Researcher: The target is a bacterial Rieske domain-containing protein.

Target sequence: MSQRIKMCQVNELPAGRVVEKRIMARRVAVFNDRGTFYAIESDCKHMKASLAAGEVAEGVVTCRWHQWKYDLRTGECLGRPGMRLRTYPVEIVDDTIILVV

Starting binder sequence: DEEELEEIEEDSRILVEQAENMTPKEFAKLMSQQFNLERGVKVFVKMLRKRNPKFLKEFLEVLKAEDPELFEMYAAAAQ

Structure prediction before any mutation:
């Protein structure tokens, strides 16, 4: 039922690096926040700027264009209830970061 | 899961819109360069067939020639 997508190796995604892949109609990015990996659709709800170019701090990714902020755990836009990005489970198998879709 | 299906249908509408702005060859290249989900492909193909069956046929012909493995997924969905 669900599919598993190999995103990258753990050592390819140190803090500050982001991997992004297009899956059907969505871009999905994996972020490393302080050693925890989060997968979230990466098109900002405002203008579709990629969150992969955004800054990550303390569980929050900030879109570089208009500074919209999203909780990496939940996908919710901070200060804008109801604006939510899809999040995806991440598994690590043999040092490979796997997205579960 | 009703929420998952709604997301797949929304994605499929986006893909159909993209196909309408491309040739079958351009669209086949796009789909070969991204990860295709079997459930998503089934919904998308059904939607595209209803909207533009000629485009679907030409798209499948291009896939068969240029990405036979992806063609098998799309052809199965077109049954």
């Amino acid at each position: 039922m669900s599919q598993r997508i190999k995103m990258c190796q753990v050592n390819e995604l140190p803090a500050g690096r982001v991997v992004e892949k297009r899956i059907m109609a969505r871009r999905v990015a994996v972020f490393n926040d302080r050693g925890t990996f989060y997968a979230i659709e990466s098109d900002c709800k405002h203008m579709k700027a990629s969150l992969a170019a955004g800054e990550v701090a303390e569980g929050v990714v900030t879109c570089r264009w208009h500074q919209w902020k999203y909780d990496l755990r939940t996908g919710e836009c901070l200060g804008r209830p109801g604006m939510r990005l899809r999040t995806y489970p991440v598994e690590i198998v043999d040092d490979t970061i796997i997205l579960v879709v | 899961d009703e929420e998952e299906l709604e997301e797949i249908e929304e994605d499929s509408r986006i893909l159909v819109e993209q196909a309408e702005n491309m040739t079958p060859k351009e669209f086949a290249k796009l789909m070969s360069q991204q990860f295709n989900l079997e459930r998503g492909v089934k919904v998308f193909v059904k939607m595209l067939r209803k909207r533009n069956p000629k485009f679907l046929k030409e798209f499948l012909e291009v896939l068969k020639a240029e990405d036979p493995e992806l063609f098998e997924m799309y052809a199965a969905a077109a049954q």

Modeller: All structures and binding effects here come from computation, not measurement.

Researcher: After M31I+F35Y+E38P in the binder, does binding go down?

Modeller: Yes, predicted binding falls sharply, and the starting design stays. Binder Phe35 lies against target Ile5 and Ile23, with backbone hydrogen bonds to Arg22 and Met24. The variant cannot be placed reliably. Tyrosine's hydroxyl may suit that greasy patch poorly, but the three mutations cannot be separated.

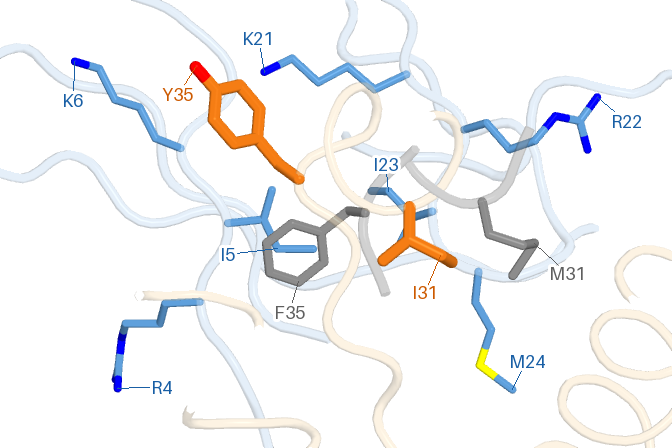
F35Y and M31I near target Ile5, Ile23 and Met24, with old side chains gray, new ones orange and target residues blue. Here and below, any dashes link polar atoms that lie close in one sampled model; the text follows the consensus of the predictions, so the two can differ.

Researcher: Is binding enhanced by L37I+E72K?

Modeller: No, it is predicted to be essentially unaltered, so neither is kept. Binder Ile37 meets target Gln3, Ile23, Met24 and Val101, as the similarly hydrophobic leucine does. Binder position 72 makes no lasting contact either way.

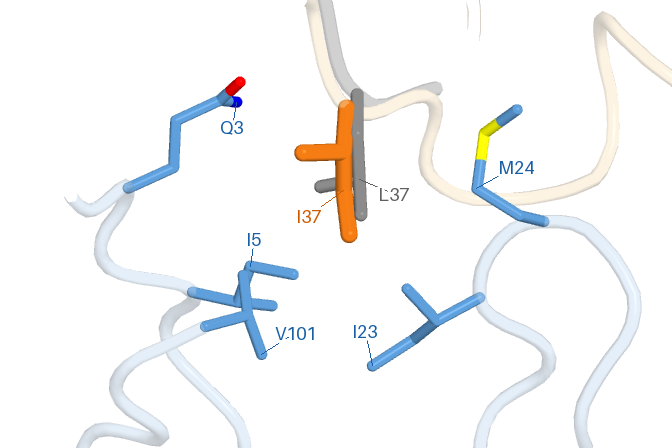
L37I among target Gln3, Ile23, Met24 and Val101.

Researcher: Is M31P enhancing, neutral or detrimental for affinity?

Modeller: Strongly detrimental in the prediction, so it is dropped. Binder Met31 only grazes target Met24, yet the variant has no dependable binding position. Proline probably disrupts the second helix, which leads into the binding loop.

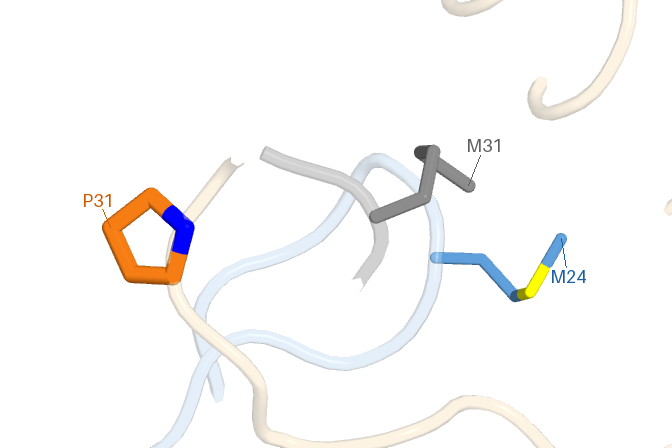
M31P beside target Met24, with the variant overlaid on the earlier design's pose.

Researcher: Does M31F+N36W tend to improve or spoil binding?

Modeller: It seems to do neither in the model, and is set aside. Binder Asn36 skims target Gln3 and Met24, whereas Trp36 makes a backbone hydrogen bond to the former and rests on the latter. Phe31 has no stable contact, and packing lost elsewhere may offset the gains.

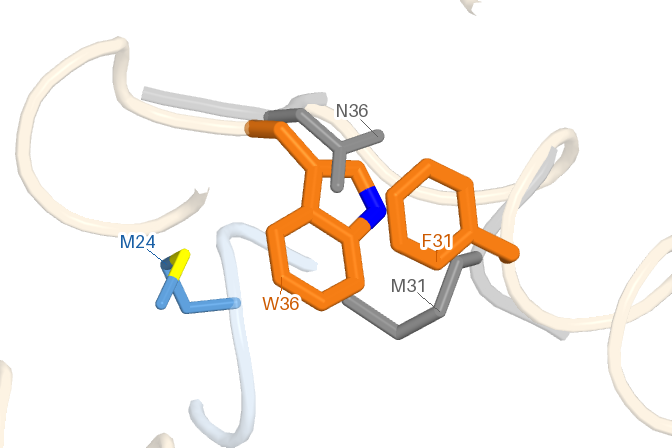
N36W and M31F near target Met24.

Researcher: Does D11V+Q18G+E38R weaken the interaction?

Modeller: Yes, the predicted interaction weakens greatly, so the variant is dropped. Binder Asp11, in the first helix, forms a salt bridge with target Arg26, which valine cannot do. Glycine may also loosen that helix, but no reliable complex emerges to show the cause.

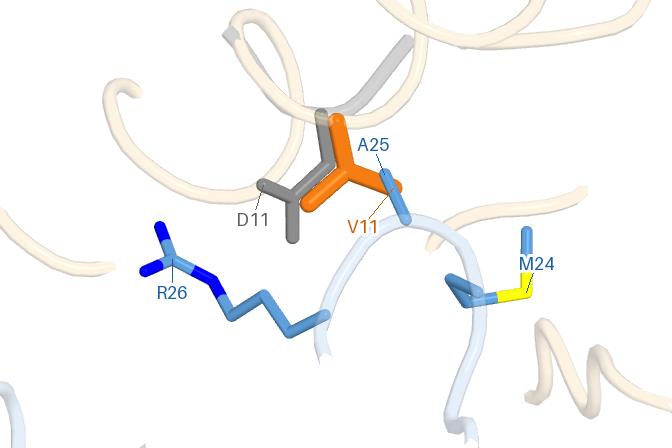
D11V near target Ala25 and Arg26, with the variant overlaid on the earlier design's pose.

Researcher: After E7Y+L15F+L37K, does binding go down?

Modeller: Yes, predicted binding goes down, and the starting design stays. The variant's placement is uncertain. Losing binder Glu7 removes a salt bridge to target Arg86, Phe15 adds bulk where leucine meets target Met24 and Ala25, and Lys37 brings charge to a largely hydrophobic site. Any could contribute.

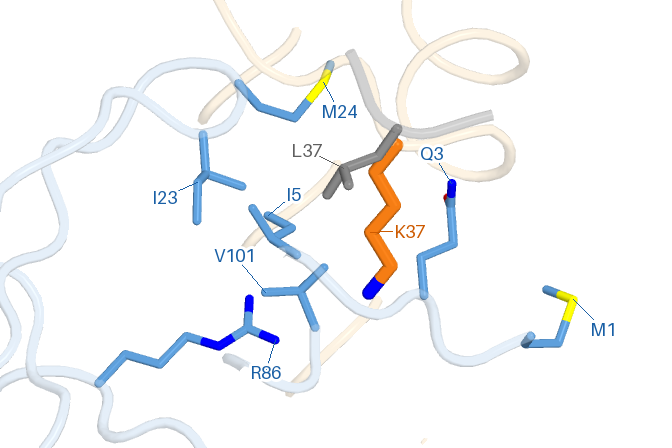
L37K near target Gln3, Ile23, Met24 and Val101.

Researcher: Is binding enhanced by N36Q+G40A+E72K?

Modeller: No, computed binding is essentially unaltered, and none is kept. Binder Gln36 gains a backbone hydrogen bond to target Gln3, and Ala40 reaches target Met24. Meanwhile binder Leu37 loses target Ile23, perhaps cancelling the benefit.

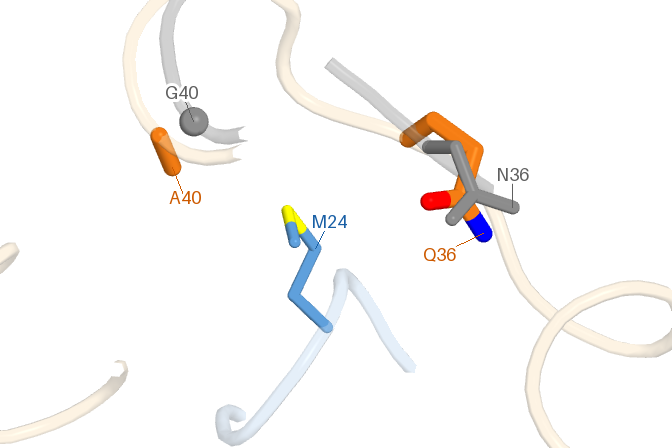
N36Q and G40A beside target Met24.

Researcher: How would you classify F35I: enhancing, neutral or detrimental?

Modeller: Enhancing, by prediction, and this becomes the best design so far. In the binder's loop, Ile35 retains the packing with target Ile5 and Ile23 and the backbone bonds to Arg22 and Met24, while adding contact with Lys21. Its branched side chain favors an extended backbone, which may suit pairing with the target's strand.

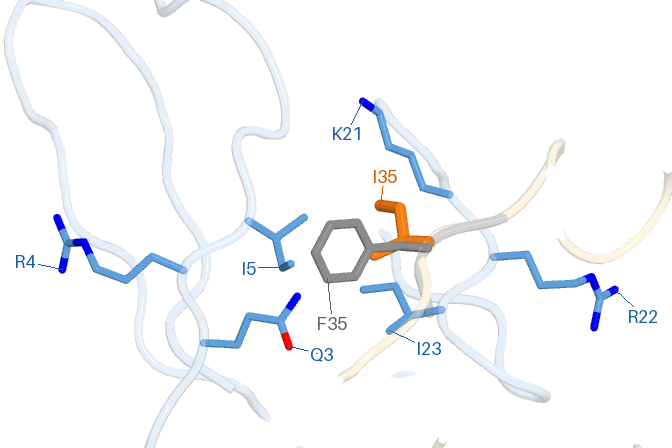
F35I among target Ile5, Lys21, Arg22 and Ile23.

Researcher: Does E4Q+D11Y+I35F tend to improve or spoil binding?

Modeller: It is predicted to spoil it badly, so Ile35 stays. No trustworthy complex forms. The variant undoes the previous gain and removes binder Asp11's charge opposite target Arg26, both likelier causes than changing binder Glu4, which has no consistent contact.

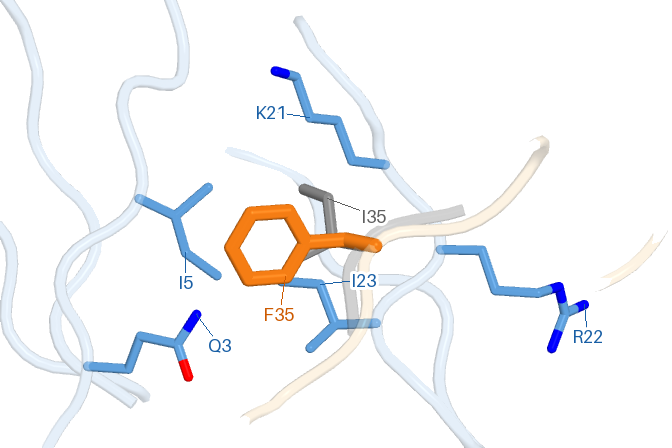
I35F near target Ile5, Lys21 and Ile23.

Researcher: Does R39W weaken the interaction?

Modeller: No, the modelled interaction is essentially unaffected, and arginine stays. Binder Arg39 now only brushes target Met1, while tryptophan lies against it. That chain end may be too mobile to reward packing.

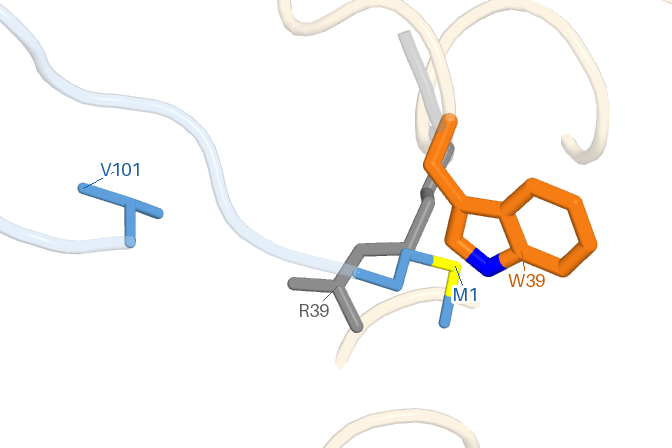
R39W near target Met1 and Val101.

Researcher: After I14K+Q34H, does binding go down?

Modeller: No, predicted binding stays level, and neither is kept. Binder Lys14 preserves isoleucine's contact with target Ala25 but approaches the like charge of target Lys48. Binder His34 still meets target Arg22, trading packing on Met24 for a hydrogen bond to its backbone.

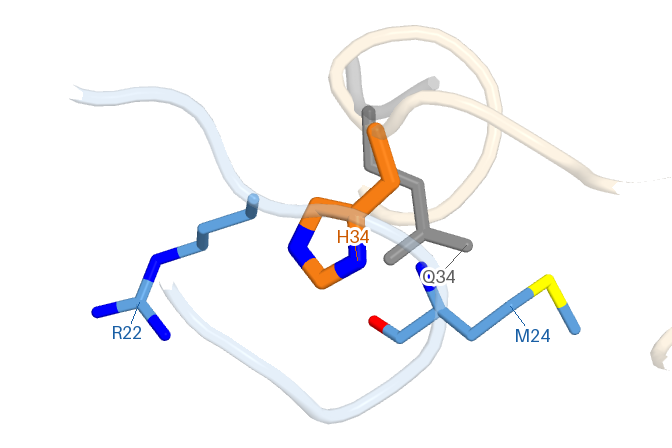
Q34H beside target Arg22 and Met24.

Researcher: Is binding enhanced by E38L?

Modeller: No, it is essentially unaltered in the prediction, so glutamate stays. Binder position 38 hydrogen-bonds to target Gln3 through its backbone, which leucine also supplies.

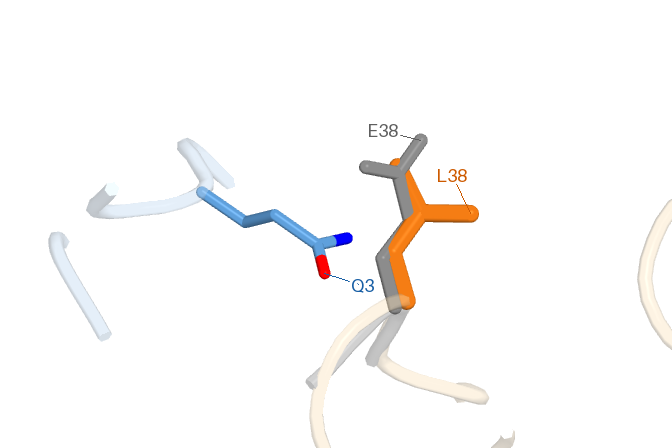
E38L beside target Gln3.

Researcher: Is L37S+R39H enhancing, neutral or detrimental?

Modeller: Neutral, as computed, and it is not carried forward. Binder Ser37 gives up most of leucine's packing around target Ile23 and Met24, and His39 loses the faint contact with target Met1. The contacts do not explain why this costs so little.

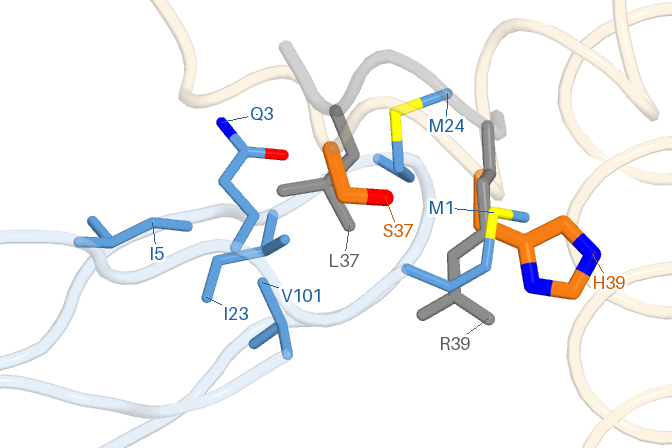
L37S and R39H near target Met1, Ile23, Met24 and Val101.

Researcher: Does V41F tend to improve or spoil binding?

Modeller: It is expected to spoil it, so valine stays. Binder Val41, in the third helix, sits against target Met24. The variant lacks a convincing placement, suggesting too little room for an aromatic ring.

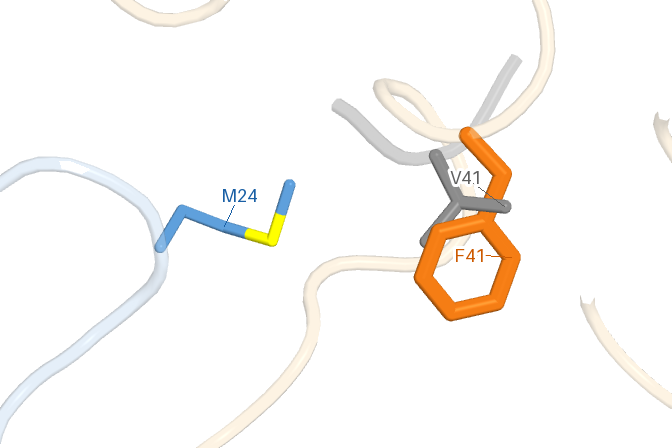
V41F beside target Met24.

Researcher: Does D11F+L37H weaken the interaction?

Modeller: Yes, severely in the prediction, and both are dropped. The binder loses its salt bridge to target Arg26 and puts a polar ring where Leu37 meets target Ile5, Ile23 and Met24. With no reliable complex, either could be responsible.

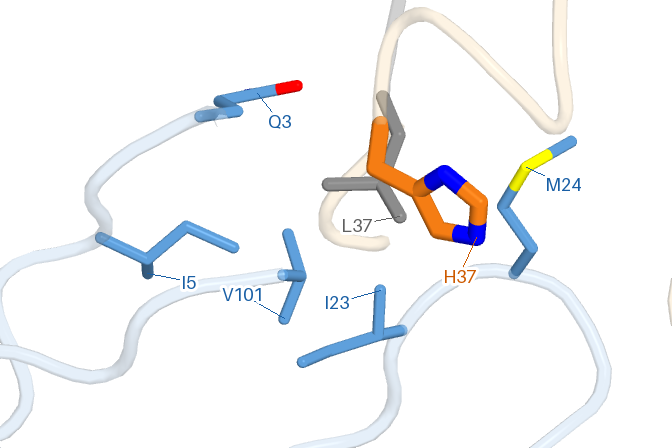
L37H among target Ile5, Ile23, Met24 and Val101.

Researcher: After Q34I+L37I, does binding go down?

Modeller: No, predicted binding goes up instead, and both join F35I in the best design so far. Binder Ile34 contacts target Arg22 and Met24, as glutamine does. Ile37 trades target Ile5 and Ile23 for Val101, and binder Asn36 settles against target Met24. Branched hydrophobic residues may firm up the loop. The earlier neutral variant containing L37I hints that Q34I matters, but does not isolate it.

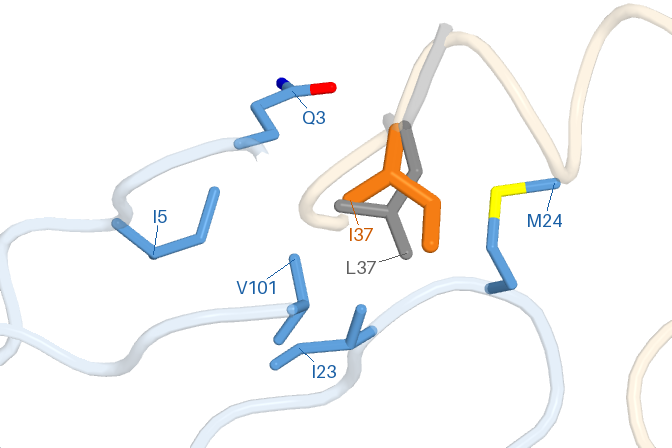
L37I near target Gln3, Met24 and Val101.

Researcher: Is binding enhanced by Q18E+G40A+V62A?

Modeller: Yes, predicted binding is enhanced, making this the best design so far. Binder Glu18 turns a hydrogen bond with target Arg22 into a salt bridge, Ala40 adds a methyl against target Met24, and Ala62 has no regular contact. Binder Arg39 gains hydrogen bonds to the backbones of target Met1 and Val101, despite nearing the positive Arg86. The new charge pair is a plausible contributor, though no mutation is isolated.

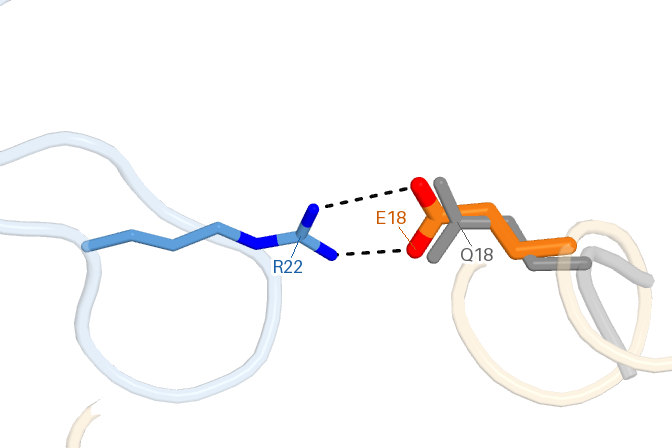
Q18E beside target Arg22.

Researcher: How would you classify L30M+E38P: enhancing, neutral or detrimental?

Modeller: Neutral in the model, so neither is kept. Binder position 30 grazes target Arg22 either way. Pro38, lacking a backbone NH, loses the hydrogen bond to target Gln3, and binder Ile37 loses a contact it had regained with target Ile5. Both seem dispensable here.

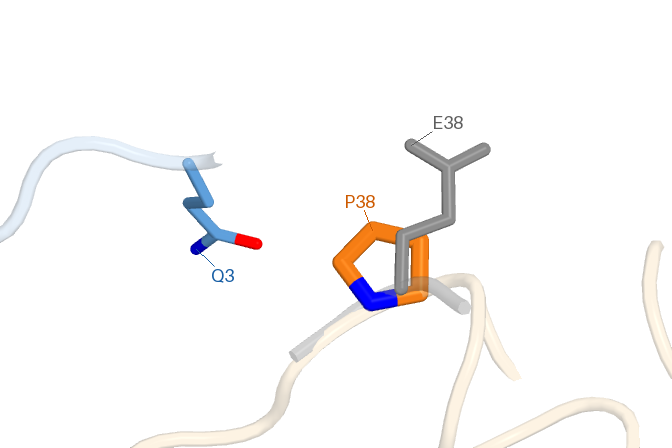
E38P beside target Gln3.

Researcher: Which design is best overall?

Modeller: The one carrying Q18E+Q34I+F35I+L37I+G40A+V62A. It is predicted to bind far better than the start, with a confidently modelled interface.

Final sequence: DEEELEEIEEDSRILVEEAENMTPKEFAKLMSQIINIERAVKVFVKMLRKRNPKFLKEFLEALKAEDPELFEMYAAAAQ

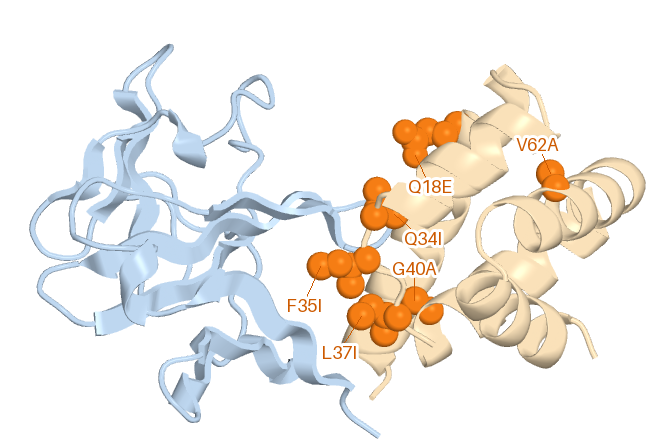
The final complex, with the target pale blue, the binder pale orange and side chains that differ from the start as orange spheres.

Researcher: What does this target want from a binder?

Modeller: The predictions favor a loop that pairs its backbone with target Arg22 and Met24 and covers Ile5, Ile23, Met24 and Val101. Isoleucines at binder positions 34, 35 and 37 suit this, with the clearest evidence at 35, while 37 also tolerates serine. Binder Leu15, Ala40 and Val41 surround target Met24 with aliphatic side chains.

Around that patch, they favor acids facing arginines: binder Glu7, Asp11 and Glu18 opposite target Arg86, Arg26 and Arg22, respectively. Every variant replacing Asp11 fares far worse, though each carries other mutations.

Binder positions 36, 38 and 39 accept varied side chains without predicted gain. The predictions argue against proline at 31 and phenylalanine at 41 and, less certainly, against tyrosine at 35 and lysine or histidine at 37.